Mutating an antibody Fv against the phosphocarrier protein HPr

A phenylalanine on a beta strand, just past an asparagine-aspartate turn, was the most distinctive residue of this site on HPr from Bacillota. Every structure and ranking here was computed, so effects on binding are predictions and were never measured.

Target: MIEKTVKIENELGLHARPAALFVRECSKYKSEIYLKKNDFQINAKSIMGIMAMGISEGDEVEIIVDGPDEERAMSEIVKVLEEL

Starting Fv: VH: EVQLQESGPSLVKPSQTLSLTCSVTGDSVTSIAWSWIRKFPGNKLEYMGYIDDKGKAKYHPSLKSRISITRDTSKNQHYLQLSSVTTEDTATYYCANGSLKYWGEGTLVTVSA VL: DIVLTQSPATLSVTPGDSVSLSCRASQSILKELHWYQQKSHESPRLLIKYASKLESGIPSRFSGSGSGTDFTLSINSVETEDFGMYFCQQAHVPLYTFGGGTKLEIK

Predicted structure:
């Protein structure tokens, strides 16, 4: 299991298209992937959960990845978040 | 350790406003979200809403017109107000953290004439 | 709202029995399901996170399983301190919801 805190710099946050792109990337991996904010932890492979979390530009979120491909998954999903 | 304590009146008359305080120790009221939950007679639990780290609240739709969750950062407290109460609002009220791991002791509020 | 249906409503057992409690969700919640115990005059206590992850300090006779819509809490060899209410809670989407509960009582 690996954890990393990132700041969301995309001006749309994780809403609409950025959310869909992020969920699609997370869904490629076998690992369990969660976002945590405000002590709420939601499944990053769920578009409903991501949208309900209400992640805006400037928010800091913790990424939690646990599974057989966790290192590759963390590396790639962080890159997706930076490129949004 | 995070500790939560509810306080407020145990008896409220119908049509009045129920007002409760949650005192937080071991963490800041601004560090995470804080939740209110109630348990009705008959053991049904209802998640009422939360206040986030920025002080913005979100409420269960069924309570939206009657509920207010606020905070006082200097006292490290957050508050529940429920207006226009009826006997159906009789319940044990709990405050908890966002993940619902830490709960207060709960306070029974009876709504009766 | 995501509706959680717990069954049975009441389960009467003798200490030493092994039991299973059911929670069914109205839509898939993946593994985002928590289990709580509540004894008389106490606050709810978190037992299981994310369907199967045992909370720190909870006895190993408790276990959870399931994903999607069907979840089970199992207690291997019930002890006298285990009697009380058990609730499931969906952790998939905030504003969370709870099941109606199962009362575990002595036969």
């Amino acid at each position: 299991m690996i954890e990393k805190t990132v700041k969301i710099e995309n001006e749309l946050g994780l809403h609409a298209r950025p959310a869909a792109l992020f969920v699609r990337e997370c869904s490629k991996y076998k690992s369990e992937i969660y976002l945590k904010k405000n002590d709420f932890q939601i499944n990053a492979k769920s578009i409903m959960g991501i949208m309900a979390m209400g992640i805006s530009e400037g928010d800091e979120v913790e990424i939690i990845v646990d599974g057989p491909d966790e290192e590759r998954a963390m590396s790639e999903i962080v890159k997706v978040l930076e490129e949004l | 350790e995070v500790q939560l304590q509810e306080s407020g009146p145990s008896l409220v008359k119908p049509s009045q406003t129920l007002s409760l305080t949650c005192s937080v120790t071991g963490d800041s009221v601004t560090s995470i979200a804080w939740s209110w939950i109630r348990k009705f007679p008959g053991n049904k639990l209802e998640y009422m809403g939360y206040i986030d780290d920025k002080g913005k609240a979100k409420y269960h739709p069924s309570l939206k017109s009657r509920i207010s969750i606020t905070r006082d950062t200097s006292k490290n407290q957050h508050y529940l107000q429920l207006s226009s109460v009826t006997t159906e609002d009789t319940a044990t009220y709990y405050c908890a953290n966002g993940s619902l791991k830490y709960w207060g002791e709960g306070t029974l509020v009876t709504v009766s004439a | 709202d995501i509706v959680l249906t717990q069954s049975p409503a009441t389960l009467s057992v003798t200490p030493g029995d092994s039991v299973s409690l059911s929670c069914r969700a109205s839509q898939s919640i993946l593994k985002e399901l928590h289990w709580y115990q509540q004894k008389s005059h106490e606050s709810p206590r978190l037992l299981i996170k994310y369907a199967s992850k045992l909370e720190s300090g909870i006895p190993s006779r408790f276990s959870g399983s399931g994903s999607g819509t069907d979840f089970t809490l199992s207690i291997n060899s019930v002890e006298t301190e285990d009697f009380g209410m058990y609730f499931c809670q969906q952790a998939h989407v905030p504003l969370y919801t709870f099941g109606g509960g199962t009362k575990l009582e002595i036969k």

HC and LC mean the binder's heavy and light chains, numbered sequentially rather than by an antibody scheme. Initially, both chains met around target Phe40, with the HC on the Asn38-Asp39 turn and the LC extending toward target Ser46 and Met48. Each variant was compared with its parent, the best design up to that point.

1. HC I32N was combined with LC E32N/H92N. HC Ile32 had rested on target Asn38 and Asp39, while LC Glu32 hydrogen-bonded to target Tyr34 and Asn43, and LC His92 to target Ser46. The variant ranked worse. Both LC asparagines hardly reached their partners, and backbone hydrogen bonds to target Asn38 disappeared. These losses probably mattered, though no single mutation could be blamed.

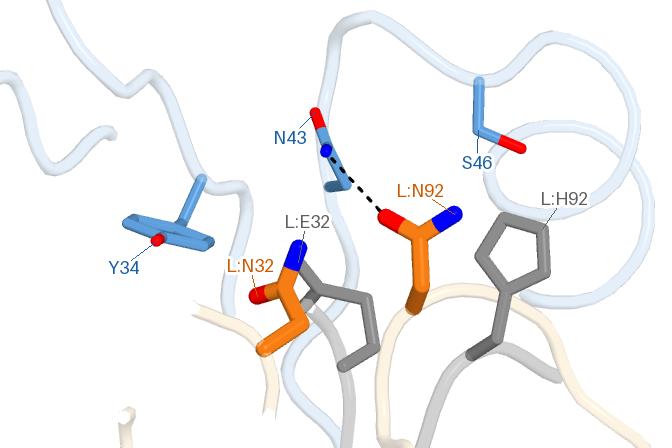
LC E32N/H92N near target Tyr34, Asn43 and Ser46, with old side chains gray, new ones orange and target residues blue. Each close-up shows one of several predicted models, with close polar atoms joined by dashes; only those that persist from model to model count as bonds in the text.

2. HC S99F replaced a serine that hydrogen-bonded to target Asp39 through both backbone and side chain. It ranked far worse, and no reliable complex emerged. A phenyl ring cannot replace the hydroxyl's hydrogen bond and may have crowded the turn.

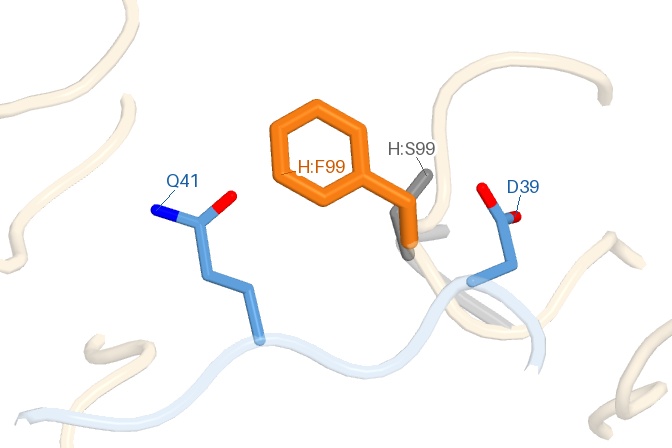
HC S99F beside target Asp39 and Gln41.

3. LC H92D changed the histidine that lay against target Ser46 and hydrogen-bonded to it. This ranked better and became the parent. Aspartate kept the bond and LC Leu30 gained contact with target Lys45, although HC Ser99 lost a backbone bond to target Asp39. A carboxylate plausibly suited the serine hydroxyl and neighboring lysine.

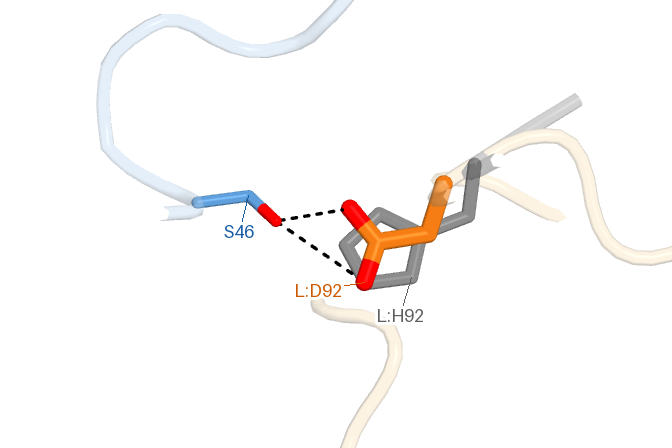
LC H92D with target Ser46.

4. LC Y96P swapped a tyrosine lying against target Phe40 for proline. The ranking was worse. Proline made no lasting target contact, and gains elsewhere, including LC Pro94 reaching target Ala52, apparently did not make up for the missing aromatic ring.

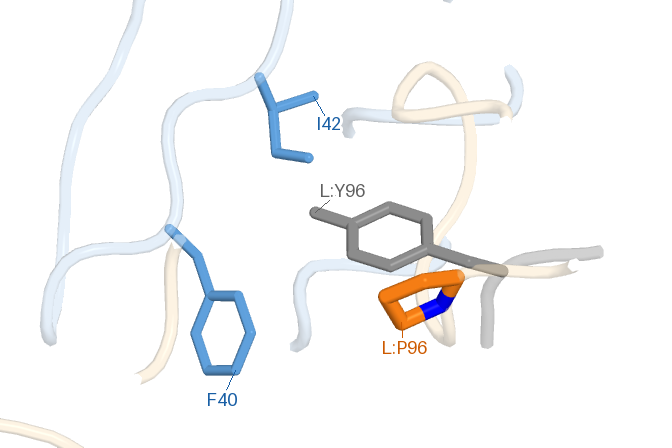
LC Y96P near target Phe40 and Ile42.

5. HC G98E came with LC D92S/P94E. The glycine had grazed target Asp39 and Phe40, the aspartate bonded to Ser46, and the proline touched Ile42. The combination ranked far worse and could not be placed confidently. Glutamate beside target Asp39 could have caused both crowding and repulsion, but its effect was not isolated.

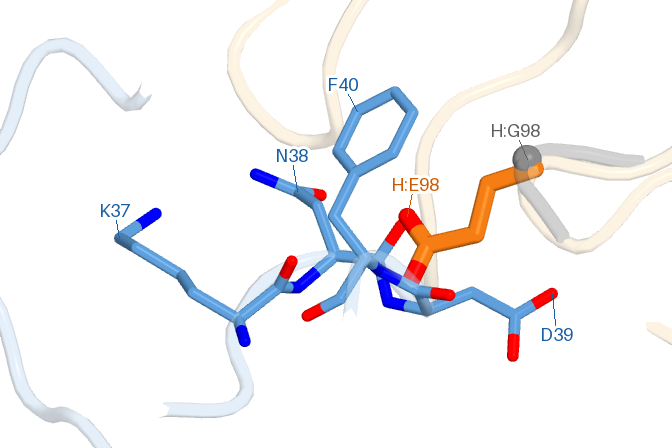
HC G98E overlaid on the parent's pose, with target Lys37, Asn38, Asp39 and Phe40.

6. HC I32A/Y50E and LC Y96R altered the isoleucine on the target's turn and both tyrosines flanking target Phe40. This set ranked far worse, leaving no trustworthy pose. Putting charges around a hydrophobic ring was a likely cost, perhaps compounded by reduced packing on the turn.

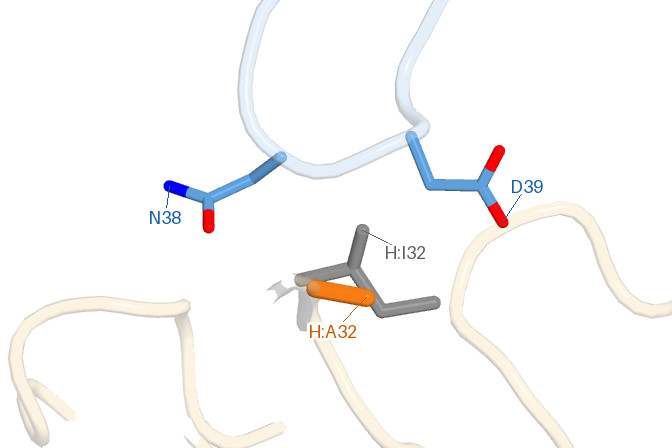
HC I32A overlaid on the parent's pose, with target Asn38 and Asp39.

7. HC I32F/G98L enlarged the isoleucine touching target Asn38 and Asp39 and the glycine skimming Asp39 and Phe40. The pair ranked far worse. Its binding geometry was uncertain, but there may have been too little room around the turn for the added bulk.

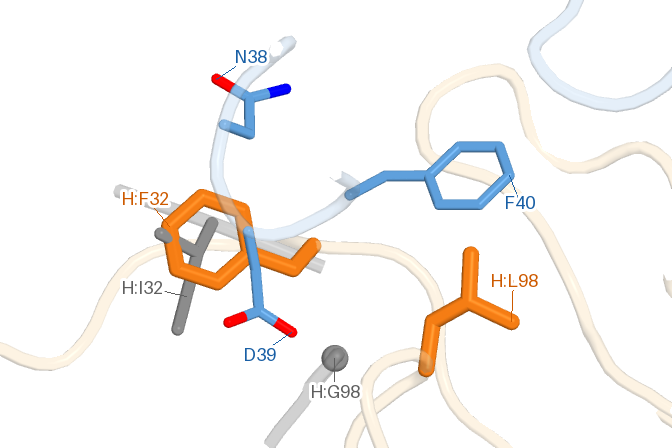
HC I32F/G98L around target Asn38, Asp39 and Phe40.

8. HC K58E reversed the charge of a lysine that only brushed target Ala52 and Gly54. That alone ranked far worse. Glutamate had no persistent target contact, and so small a contact change did not explain the result. Longer-range repulsion from this acidic target was one possibility.

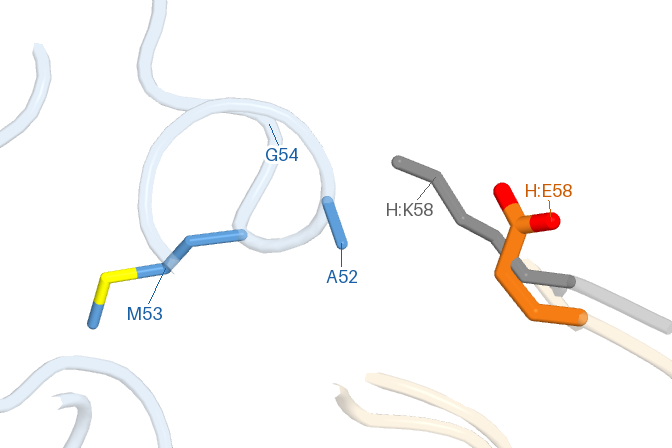
HC K58E near target Ala52, Met53 and Gly54.

9. In LC K53Q/D92E/P94E, the replaced lysine had formed a salt bridge with target Glu32, the aspartate had bonded to Ser46, and the proline had contacted Ile42. The result ranked far worse. LC Glu92 still bonded to target Ser46, but the salt bridge vanished, along with hydrogen bonds to target Asn38 and Tyr34. LC Glu94 lay against target Phe40 and Ala52, probably a poor environment for a charge.

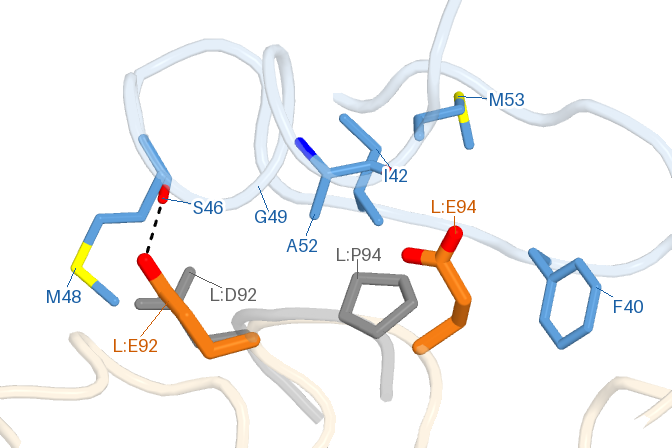
LC D92E/P94E with target residues including Phe40, Ile42, Ser46 and Ala52.

10. HC A33K/D53N was paired with LC Y50F. Both HC residues had hydrogen-bonded to target Asn38, with the alanine also touching Phe40 and the aspartate pairing with Lys37. LC Tyr50 had contacted target Tyr34 and bonded to Gln41. Together they ranked far worse, with no dependable pose. Lysine may not have fitted the alanine's space, though the other mutations could have contributed.

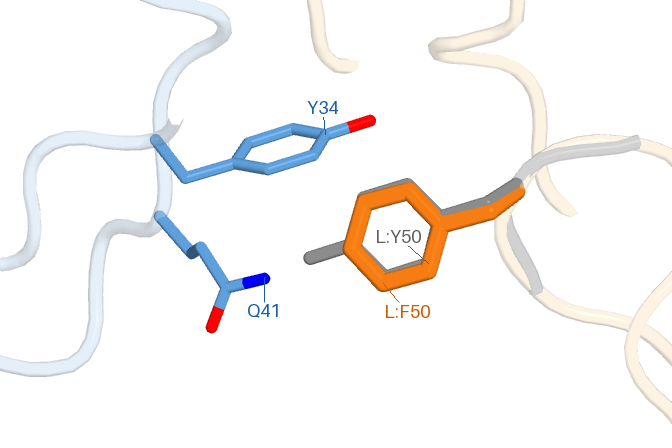
LC Y50F overlaid on the parent's pose, with target Tyr34 and Gln41.

11. HC N97L exchanged an asparagine hydrogen-bonded to target Asp39 for a nonpolar residue of similar size. It ranked far worse. Leucine scarcely met the aspartate, and HC Ala33 lost its backbone bonds to target Asn38 while new backbone bonds formed to Asp39. The amide had probably helped satisfy the carboxylate and position the turn.

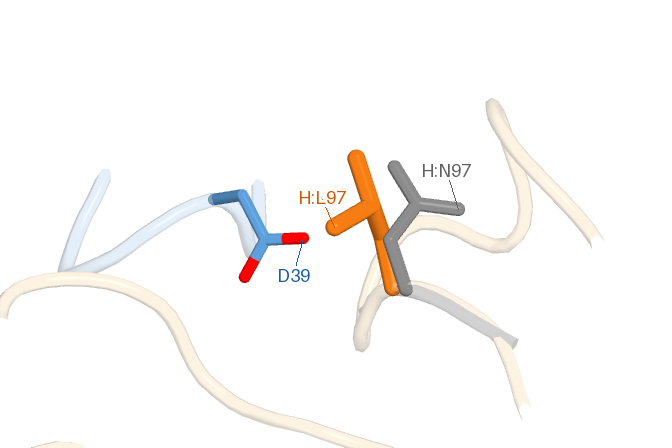
HC N97L beside target Asp39.

12. HC Y50K/G98A changed a tyrosine against target Phe40 and the glycine lightly touching Asp39 and Phe40. Far worse was how this pair ranked, and its placement was unresolved. Lost aromatic packing, crowding by the new methyl group, or both could have been responsible.

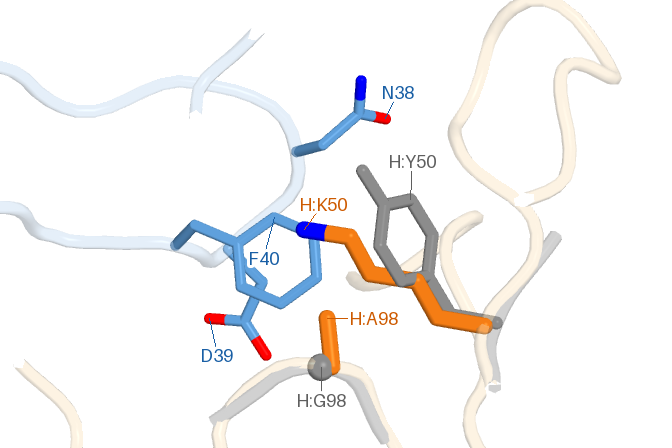
HC Y50K/G98A overlaid on the parent's pose, with target Asn38, Asp39 and Phe40.

13. LC Y50K/Y96F replaced the tyrosine on target Tyr34 and Gln41 and the one on target Phe40. The variant ranked better and was carried forward. LC Lys50 retained only the Tyr34 contact, LC Phe96 reached target Ile42 as well as Phe40, and LC Lys31 gained a salt bridge with target Glu32. A less polar ring on the hydrophobic patch and extra positive charge near that glutamate may both have helped.

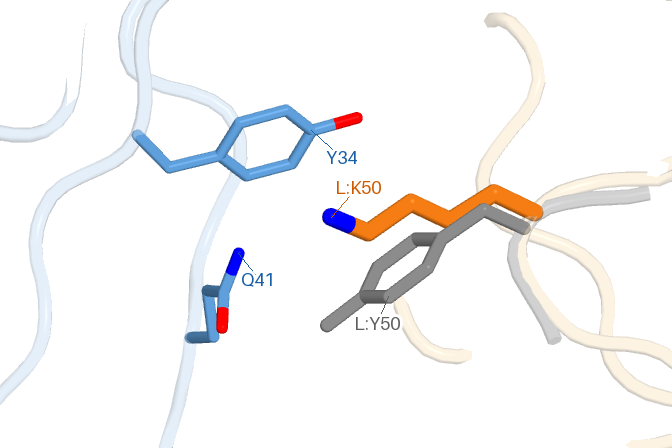
LC Y50K near target Tyr34 and Gln41.

14. HC W34R replaced a tryptophan that had no stable contact with the target. The ranking was essentially unchanged, so the parent stayed. Arginine found no steady partner either, consistent with a position outside the interface.

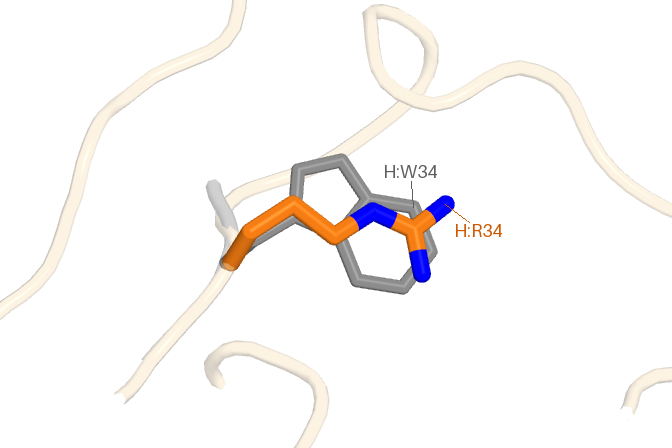
HC W34R, with no target residue close enough to draw.

15. HC K101E accompanied LC L30F/P94L. The lysine had no regular target contact, the leucine lay along target Asn43, Lys45 and Ser46, and the proline touched Ile42. This combination ranked better and took over as parent. LC Phe30 covered target Lys45 and Ser46, LC Leu94 met target Phe40, and HC Glu101 remained unengaged. Improved nonpolar packing was a plausible reason, but the contributions could not be separated.

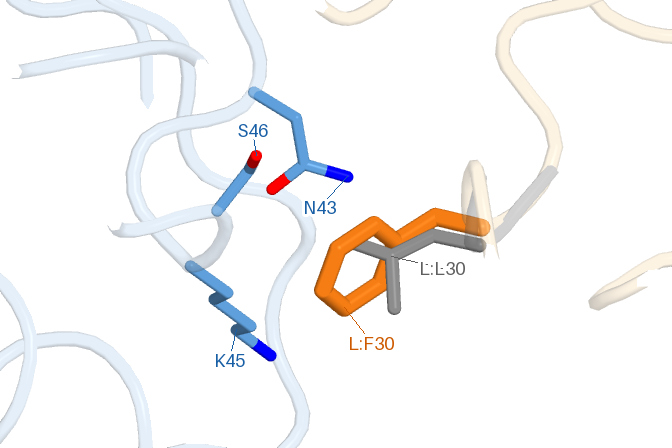
LC L30F alongside target Asn43, Lys45 and Ser46.

16. HC D52Q and LC F30H changed an aspartate at the edge of target Asn38 and the phenylalanine over target Lys45 and Ser46. Against the parent, they ranked far worse. Glutamine only grazed target Asn38, Met53 and Gly54, while histidine kept Ser46 but lost Lys45. That loss may have contributed, although the contacts hardly explained so large a drop.

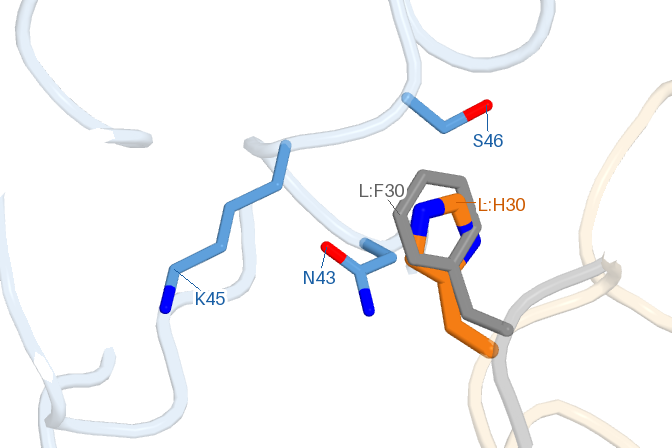
LC F30H alongside target Asn43, Lys45 and Ser46.

The best design was variant 15, which carried HC K101E and LC L30F/Y50K/H92D/P94L/Y96F. It ranked far better than the starting Fv, and its interface was predicted with confidence.

Final Fv: VH: EVQLQESGPSLVKPSQTLSLTCSVTGDSVTSIAWSWIRKFPGNKLEYMGYIDDKGKAKYHPSLKSRISITRDTSKNQHYLQLSSVTTEDTATYYCANGSLEYWGEGTLVTVSA VL: DIVLTQSPATLSVTPGDSVSLSCRASQSIFKELHWYQQKSHESPRLLIKKASKLESGIPSRFSGSGSGTDFTLSINSVETEDFGMYFCQQADVLLFTFGGGTKLEIK

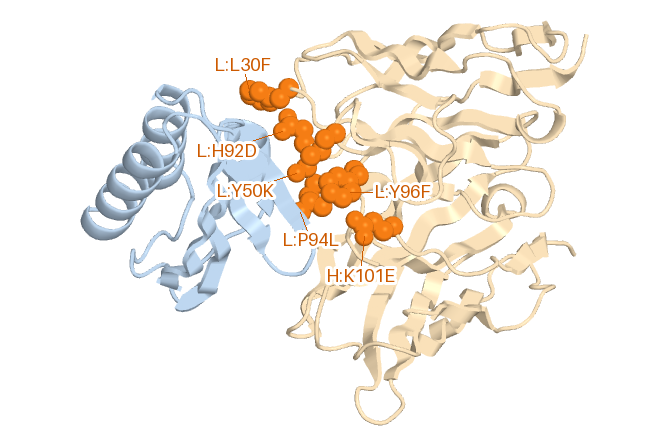
The final complex, with the target pale blue, the binder pale orange and side chains changed from the start as orange spheres.

The predictions favored a nonpolar enclosure for target Phe40 and Ile42, built from aromatic HC Tyr50 and LC Phe96 with aliphatic LC Leu94. At the target's Asn38-Asp39 turn, they favored small residues offering backbone hydrogen bonds, HC Ala33 and Gly98, alongside polar HC Asp53, Asn97 and Ser99.

Around the rim, the preferred design placed LC Asp92 on target Ser46, hydrophobic LC Phe30 over target Lys45, and LC Glu32 within hydrogen-bonding reach of target Tyr34 and Asn43. HC Lys54 and LC Lys31 paired with target Asp59 and Glu32, respectively.

Single mutations argued against hydrophobic replacements for HC Asn97 or Ser99, proline at LC position 96, and an acid in place of HC Lys58. Less directly, the combined variants suggested keeping new charges away from target Phe40 and extra bulk away from the turn.